# Fitting a minibinder to a bacterial ankyrin repeat protein

How can a small helical protein cover a surface where aromatic and aliphatic side chains mingle with histidines and carboxylates? Burying nonpolar groups is generally favorable, but polar groups stripped of water need new partners. This is the problem that a bacterial ankyrin repeat domain-containing protein poses for a 73-residue minibinder. All structures here are computed, so every effect on binding is a prediction, not a measurement.

Target sequence: MSESLNAELVKDFVYHAHADLEKIKELLEKDPGLLNASWNWGNGDWETALGAAAHMGKRDIALFLLEKGARIDIFAAAMLGKLEIVKAIIEDDPEKIHIGPHTIPLIAHAKAGGEESLQVVRFLETFQR

Starting binder: SMNHREKAVFALEIVRRFMAFGPENKKKGLDLYFALRKGNYERAIELSQEIKGLVTDKELIAQIEKLISELRQ

Here is the predicted structure of the unmutated complex.
Amino acid sequence: MSESLNAELVKDFVYHAHADLEKIKELLEKDPGLLNASWNWGNGDWETALGAAAHMGKRDIALFLLEKGARIDIFAAAMLGKLEIVKAIIEDDPEKIHIGPHTIPLIAHAKAGGEESLQVVRFLETFQR
Amino acid sequence: SMNHREKAVFALEIVRRFMAFGPENKKKGLDLYFALRKGNYERAIELSQEIKGLVTDKELIAQIEKLISELRQ
């Protein structure tokens, strides 16, 4: 009987990870299990809070989640300007240049990171004909 | 004209700029973003017109007008 409240917390956590750091802090205190939880927005559109922050370019939210131990991926790495992580993954599998969750391409994540992520943008541009 | 991926990136830029003007813009900005993400272009156009009425920045208004035009195609 408790599962519906937990599911609503997961949805709220992922939703607010798009824009609201203070709400993210509040929700994580209520349930630390939210940190790596994934929400299905429908039709298999799964998203974590870190994924939400990454494509929105919310550096403060992404860094907070990583500080708490969230699992990093190539999209958050690209947005945060972590060139060596992005480079290692792309050089291992160059086809990943074309992937993009929620129709937001990898390079758009890097661009959302601003000046700190320009090295990643320039690296990804070398693979775009 | 923009393809579906270009529309998504363009819309995301608009939403980020709109929300940066203040925390009061967060809900409506995310409503627009999620409407686009779900492919609900009719709702996205409605929300874009509402957001345009809340904005005074001329560059952002022009971007919103371009988004509406692209969504209607």

Each design adds mutations to the running best, initially the starting binder, and is compared with it. Mutations always refer to the binder.

## 1. Asp31Phe/Arg37Gln

On helix 2, Asp31 grazes target Tyr15, while Arg37 forms salt bridges with target Asp45 and Glu47 and hydrogen bonds with His18 and His102. What happens when both lose their charge?

Result: The design is predicted to bind much more weakly. It has no reliable modelled placement, so its contacts cannot be read. Losing the salt bridges is a plausible cause, although Phe31 may contribute.

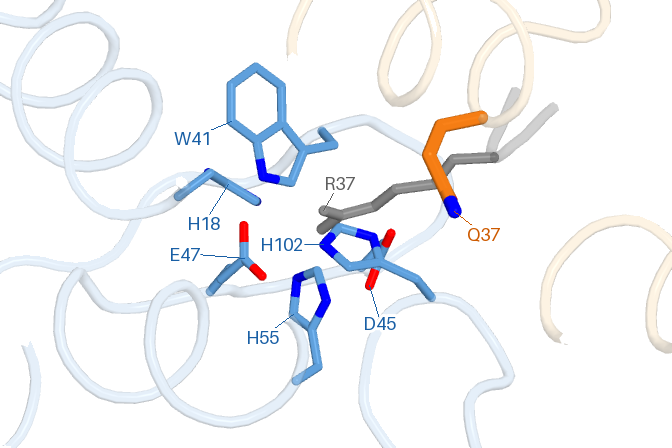
Arg37Gln near target His18, Asp45, Glu47 and His102, with the old side chain gray, the new one orange and target residues blue. Here and below, any dashes link polar atoms that lie close in one sampled model; the discussion ignores those that don't recur across predictions.

## 2. Tyr33His

Tyr33, on helix 2, lies against target His18, His55 and Met56 and hydrogen bonds to His55. How does a smaller ring fare?

Result: The modelled interface improves greatly, and this becomes the running best. His33 keeps only the packing against His55. Binder Lys26 gains a hydrogen bond to target His16, and binder Leu12 leaves target His55. Imidazole may fit this histidine-lined spot more comfortably, though the contacts alone do not explain the gain.

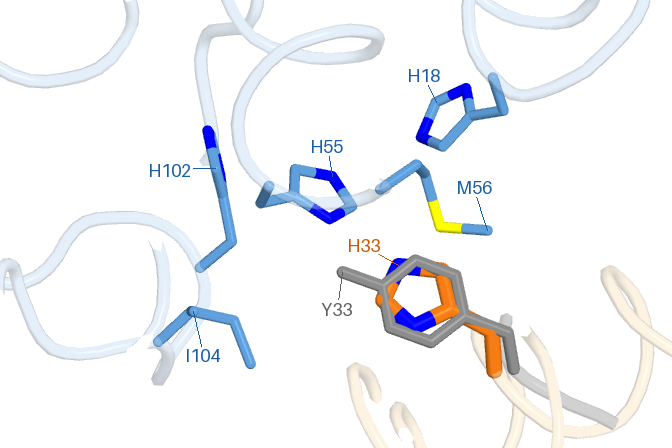
Tyr33His beside target His18, His55 and Met56.

## 3. Phe34Asp

Phe34, on helix 2, nestles among target Tyr15, His18 and Trp41. What does a carboxylate do here?

Result: This mutation is expected to hurt badly. Asp34 only brushes Trp41, and among other shifts binder Lys26 loses its salt bridge to target Asp20. A short, charged side chain probably leaves the aromatic patch uncovered and is costly to bury.

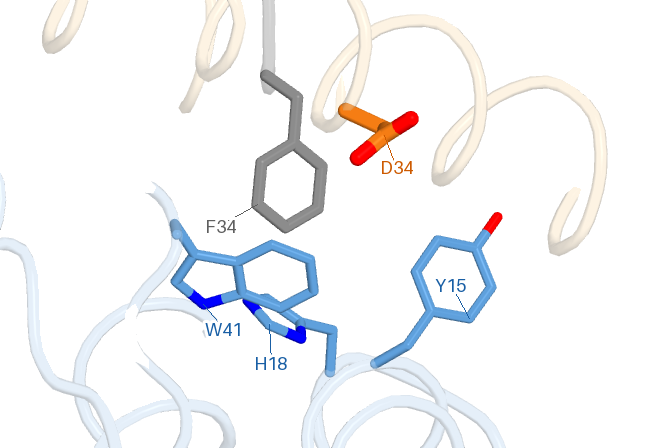
Phe34Asp among target Tyr15, His18 and Trp41.

## 4. Phe34Met/Arg37Leu

Phe34 covers the aromatic patch, and Arg37 pairs with target Asp45 and Glu47. How do two aliphatic replacements compare?

Result: Much weaker binding is predicted. Met34 retains the partners of phenylalanine, whereas Leu37 rests on target His102 without salt bridges or hydrogen bonds. That points toward the loss of arginine, but the two mutations are not tested separately.

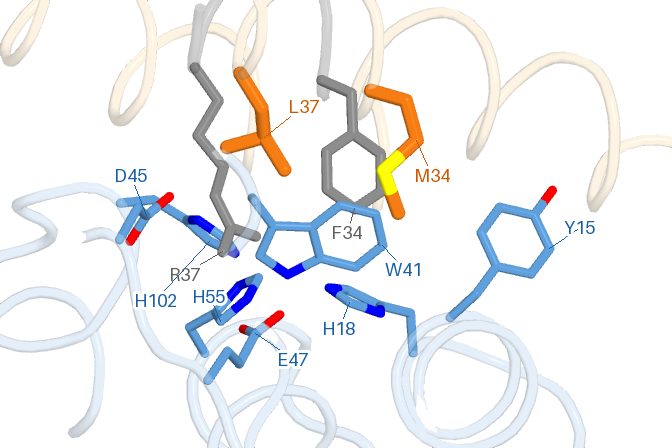
Phe34Met/Arg37Leu with target Tyr15, Trp41, Asp45, Glu47 and His102.

## 5. Val9Leu/Arg37His

Val9, on helix 1, touches target Pro105 and Ala108, while Arg37 reaches the acidic pair. What follows from lengthening one and shortening the other?

Result: The modelled interface deteriorates. Leu9 contacts target Ile104 and Pro105, while binder Arg5 and Leu12 lose packing on that loop. His37 hydrogen bonds to target Asp45 and touches His102, but forms no salt bridge. Mostly neutral histidine likely replaces arginine only in part, and Leu9 may also crowd its neighbors.

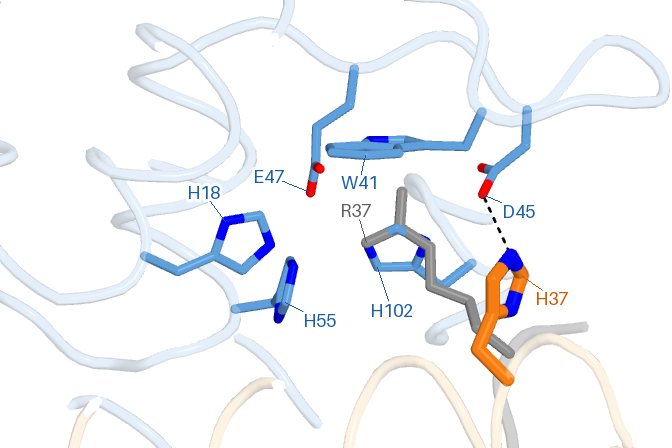
Arg37His near target Asp45, Glu47 and His102.

## 6. Leu30Ala

Leu30, on helix 2, leans on target Tyr15 and His18. What is the effect of trimming it to a methyl group?

Result: The trimmed design is predicted to bind far more weakly. Ala30 still reaches Tyr15 but not His18, and binder Lys26 loses its hydrogen bond to target His16. Leucine's bulk seems necessary to cover both rings.

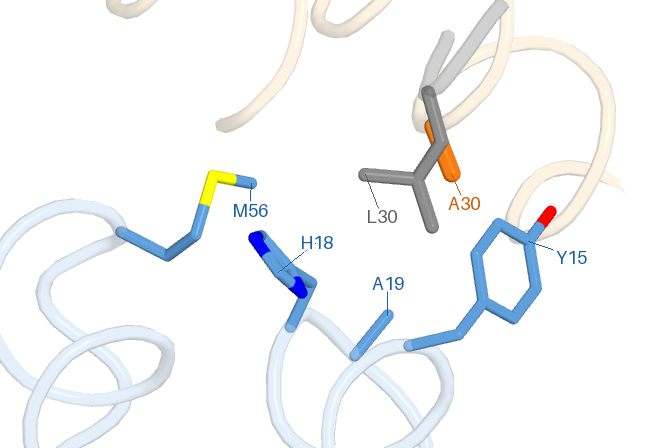
Leu30Ala beside target Tyr15 and His18.

## 7. Arg16Met/Leu30Trp

Arg16, on helix 1, lies along target Met56 and Ala112 and hydrogen bonds to their backbones. Leu30 meets target Tyr15 and His18. How do methionine and a large indole ring suit these sites?

Result: Together they are expected to hurt severely. No dependable bound arrangement emerges. Tryptophan may be too bulky, and methionine cannot donate arginine's hydrogen bonds, but neither effect is isolated.

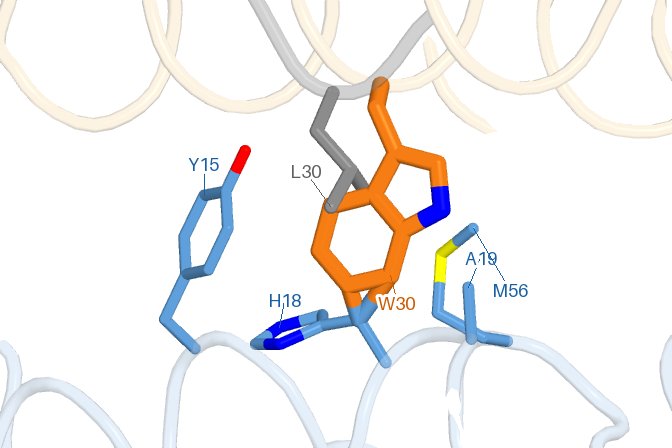
Leu30Trp with target Tyr15, His18, Ala19 and Met56.

## 8. Leu12Phe

Leu12, on helix 1, sits against target Met56 and Ile104. How does this nonpolar spot respond to an aromatic ring?

Result: The modelled interface deteriorates sharply. Phe12 keeps both partners and adds target His55 and Ala112, but binder Met19 loses contact with target Ala19. The rigid ring may displace the helix, so touching more residues need not mean fitting better.

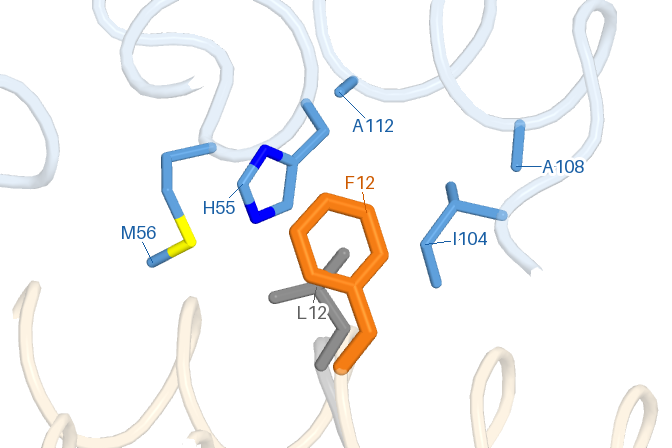
Leu12Phe among target His55, Met56, Ile104 and Ala112.

## 9. Leu12Val/Phe34Tyr

Leu12 spans target Met56 and Ile104, and Phe34 meets target Tyr15, His18 and Trp41. What if the first shrinks and the second gains a hydroxyl?

Result: Predicted binding is much weaker. Val12 scarcely reaches the target, and Tyr34 keeps only Trp41. Valine is probably too short, and the hydroxyl may shift the ring off its patch. Either could account for the loss.

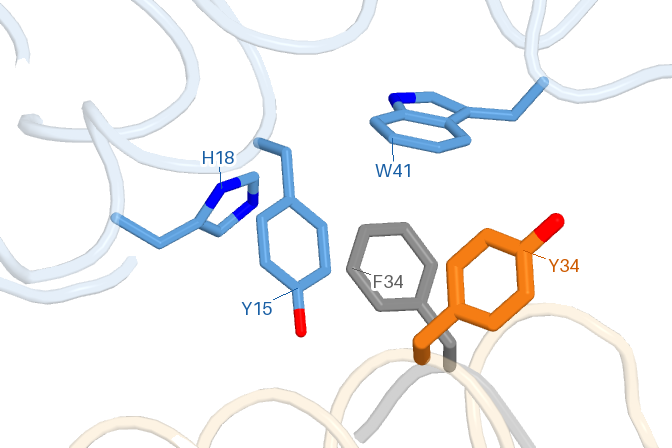
Phe34Tyr near target Tyr15, His18 and Trp41.

## 10. Leu12Tyr

The contacts of Leu12 with target Met56 and Ile104 are nonpolar. What does a ring that can hydrogen bond bring?

Result: Tyrosine is expected to hurt greatly. It bonds to the backbone of target His55 and contacts His55 and Ile104, but leaves Met56. Binder Val9 and Met19 lose target Ala108 and Ala19, respectively. As with phenylalanine, the ring appears to disturb the surrounding fit.

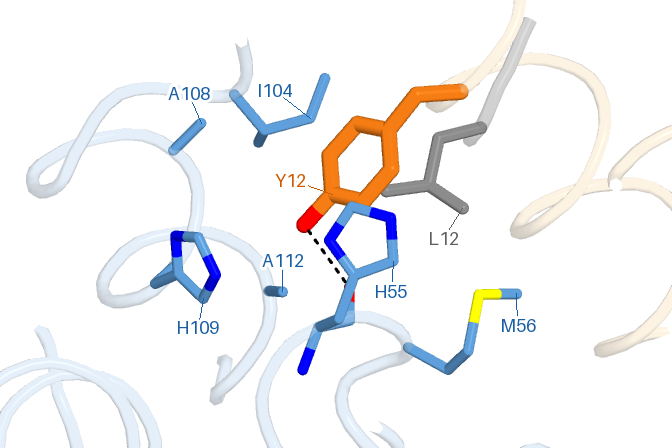
Leu12Tyr beside target His55, Met56 and Ile104.

## 11. His4Ser/Leu30Arg

His4, on helix 1, only skims target Thr103, while Leu30 covers target Tyr15 and His18. How do a small polar residue and a long cationic one perform?

Result: This design is predicted to bind far more weakly. Ser4 makes no lasting contact. Arg30 touches target Tyr15, His18 and Ala19 and hydrogen bonds to Tyr15 and His16, while binder Lys26 loses its bond to His16. Partly burying a charge may cost more than these bonds repay, though Ser4 could share the responsibility.

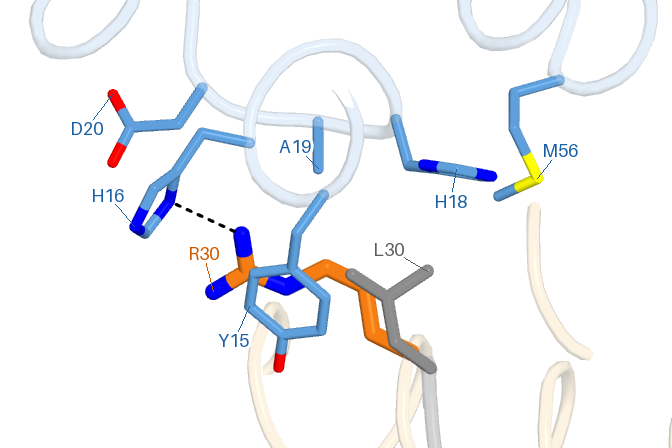
Leu30Arg with target Tyr15, His16, His18 and Ala19.

## 12. His33Asn

His33 rests against target His55. What happens when this position becomes smaller again?

Result: The modelled interface deteriorates. Asn33 makes only glancing contact with target His18, His55 and Met56. Taken with design 2, this suggests a preferred size, with tyrosine too large and asparagine too small.

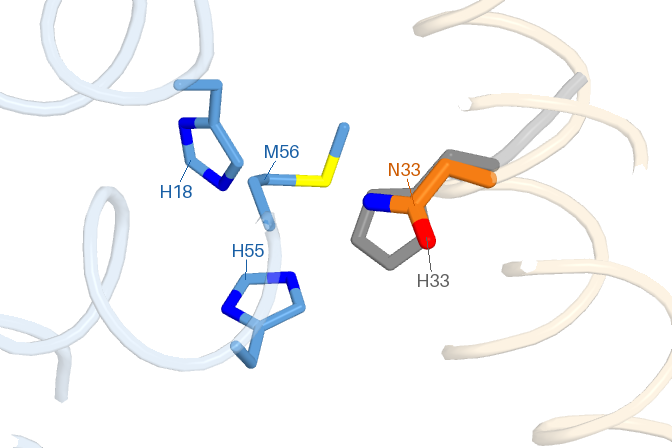
His33Asn near target His18, His55 and Met56.

## 13. Arg5Gln/Ala8Val

On helix 1, Arg5 touches Thr103 and Pro105 in a target loop, and Ala8 also meets Thr103. What comes of removing a charge and adding a branched side chain?

Result: Tighter binding is predicted, and both mutations join Tyr33His in the running best. Gln5 and Val8 keep the same partners, while binder Arg37 loses its hydrogen bond to target His18. Valine may cover Thr103 more fully, or glutamine may suit the uncharged contacts better, but neither can be credited alone.

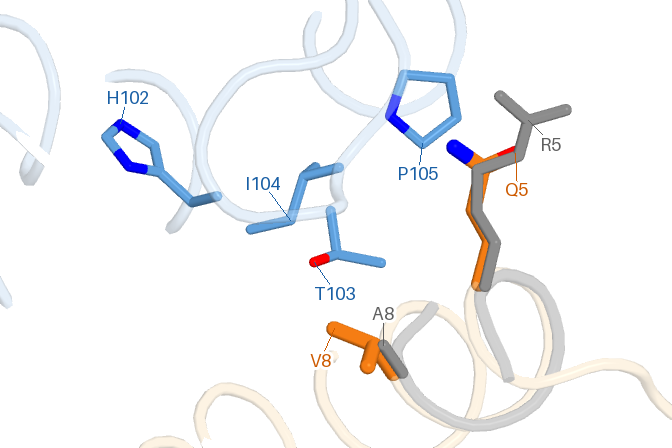
Arg5Gln/Ala8Val along target His102, Thr103, Ile104 and Pro105.

## 14. Glu59Thr

Glu59, on helix 4, has no persistent contact with the target. Does threonine here make a difference?

Result: Predicted binding is essentially unchanged, and the mutation is not kept. Thr59 also stays clear of the target, which probably explains the indifference.

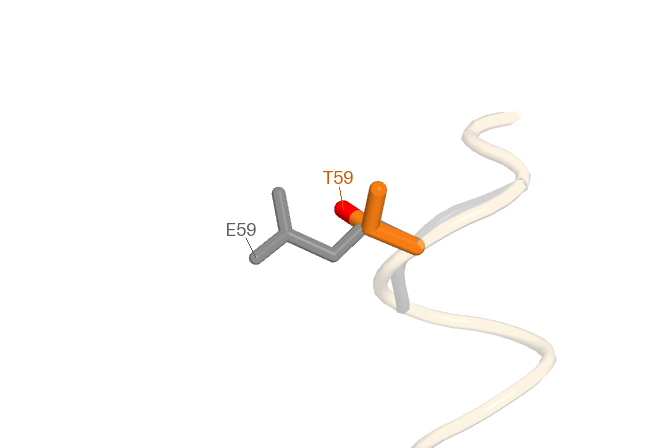
Glu59Thr, with no target residue close enough to draw.

## 15. Lys26Asn/Leu36Met

On helix 2, Lys26 hydrogen bonds to target His16, touches Ala19 and forms a salt bridge with Asp20. Leu36 has no regular target partner. What does replacing both do?

Result: The pair is expected to help and enters the running best. Asn26 merely grazes target Ala19, and Met36 remains off the interface, so the contacts do not explain the gain. Exposed salt bridges often contribute little because water competes for both charges, which may make this one dispensable.

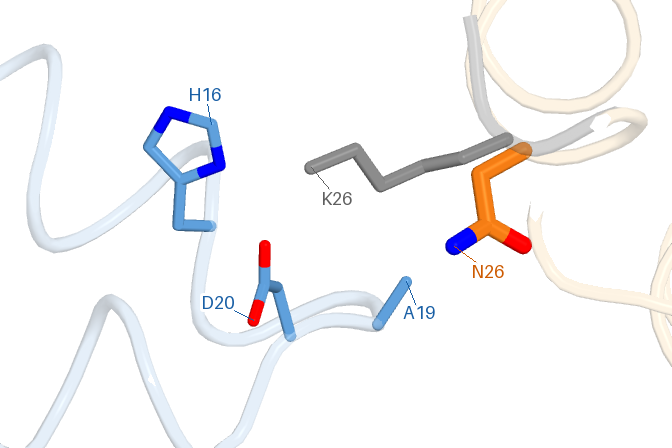
Lys26Asn beside target His16, Ala19 and Asp20.

## 16. Arg16Lys

In the running best, Arg16 lies against target Met56 and Ala112. How does a different cationic side chain compare?

Result: The modelled interface is about as good as before, and arginine stays. Lys16 touches Met56 and hydrogen bonds to the backbone of target His55, while binder Leu12 loses target Ile104. The gains and losses may simply cancel.

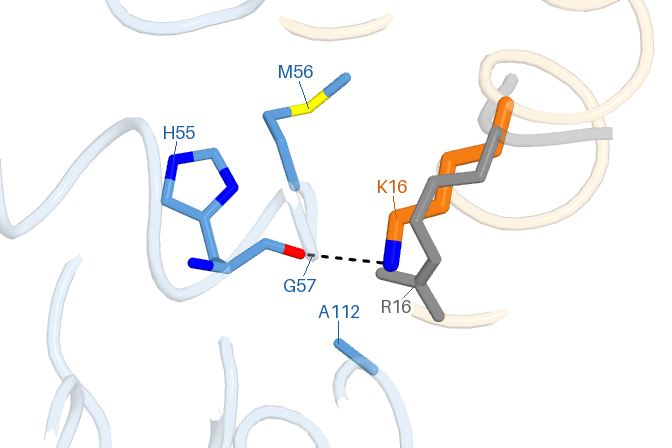
Arg16Lys near target His55, Met56 and Ala112.

## What this target wants from a binder

The overall best is design 15, which carries Arg5Gln/Ala8Val/Lys26Asn/Tyr33His/Leu36Met and is predicted to bind much more tightly than the start.

Final binder: SMNHQEKVVFALEIVRRFMAFGPENNKKGLDLHFAMRKGNYERAIELSQEIKGLVTDKELIAQIEKLISELRQ

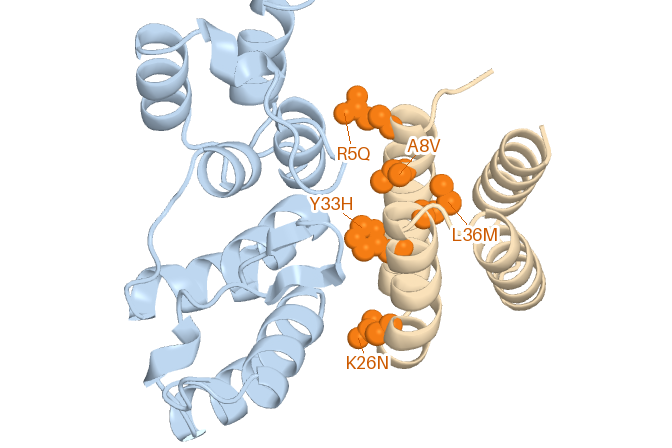
The final complex, with the target pale blue, the binder pale orange and side chains that differ from the start as orange spheres.

On binder helix 2, the predictions favor a long cation, Arg37, reaching target Asp45, Glu47 and His102. Every design replacing it fares worse, although each carries a second mutation. They also favor nonpolar Leu30 and Phe34 over the patch formed by target Tyr15, His18 and Trp41, and a compact ring, His33, against target His55.

On helix 1, the models prefer medium-sized, aliphatic Leu12 beside target Ile104, with binder Gln5, Val8 and Val9 lining the target surface at Thr103, Pro105 and Ala108. Binder position 16 accepts either arginine or lysine against target Met56.

The predictions argue against aromatic rings at binder position 12, alanine at 30 and aspartate at 34. Evidence from paired mutations also cautions against valine at 12, tryptophan or arginine at 30, and tyrosine at 34. Across these positions, they favor matching side-chain size and polarity to the site over simply adding contacts.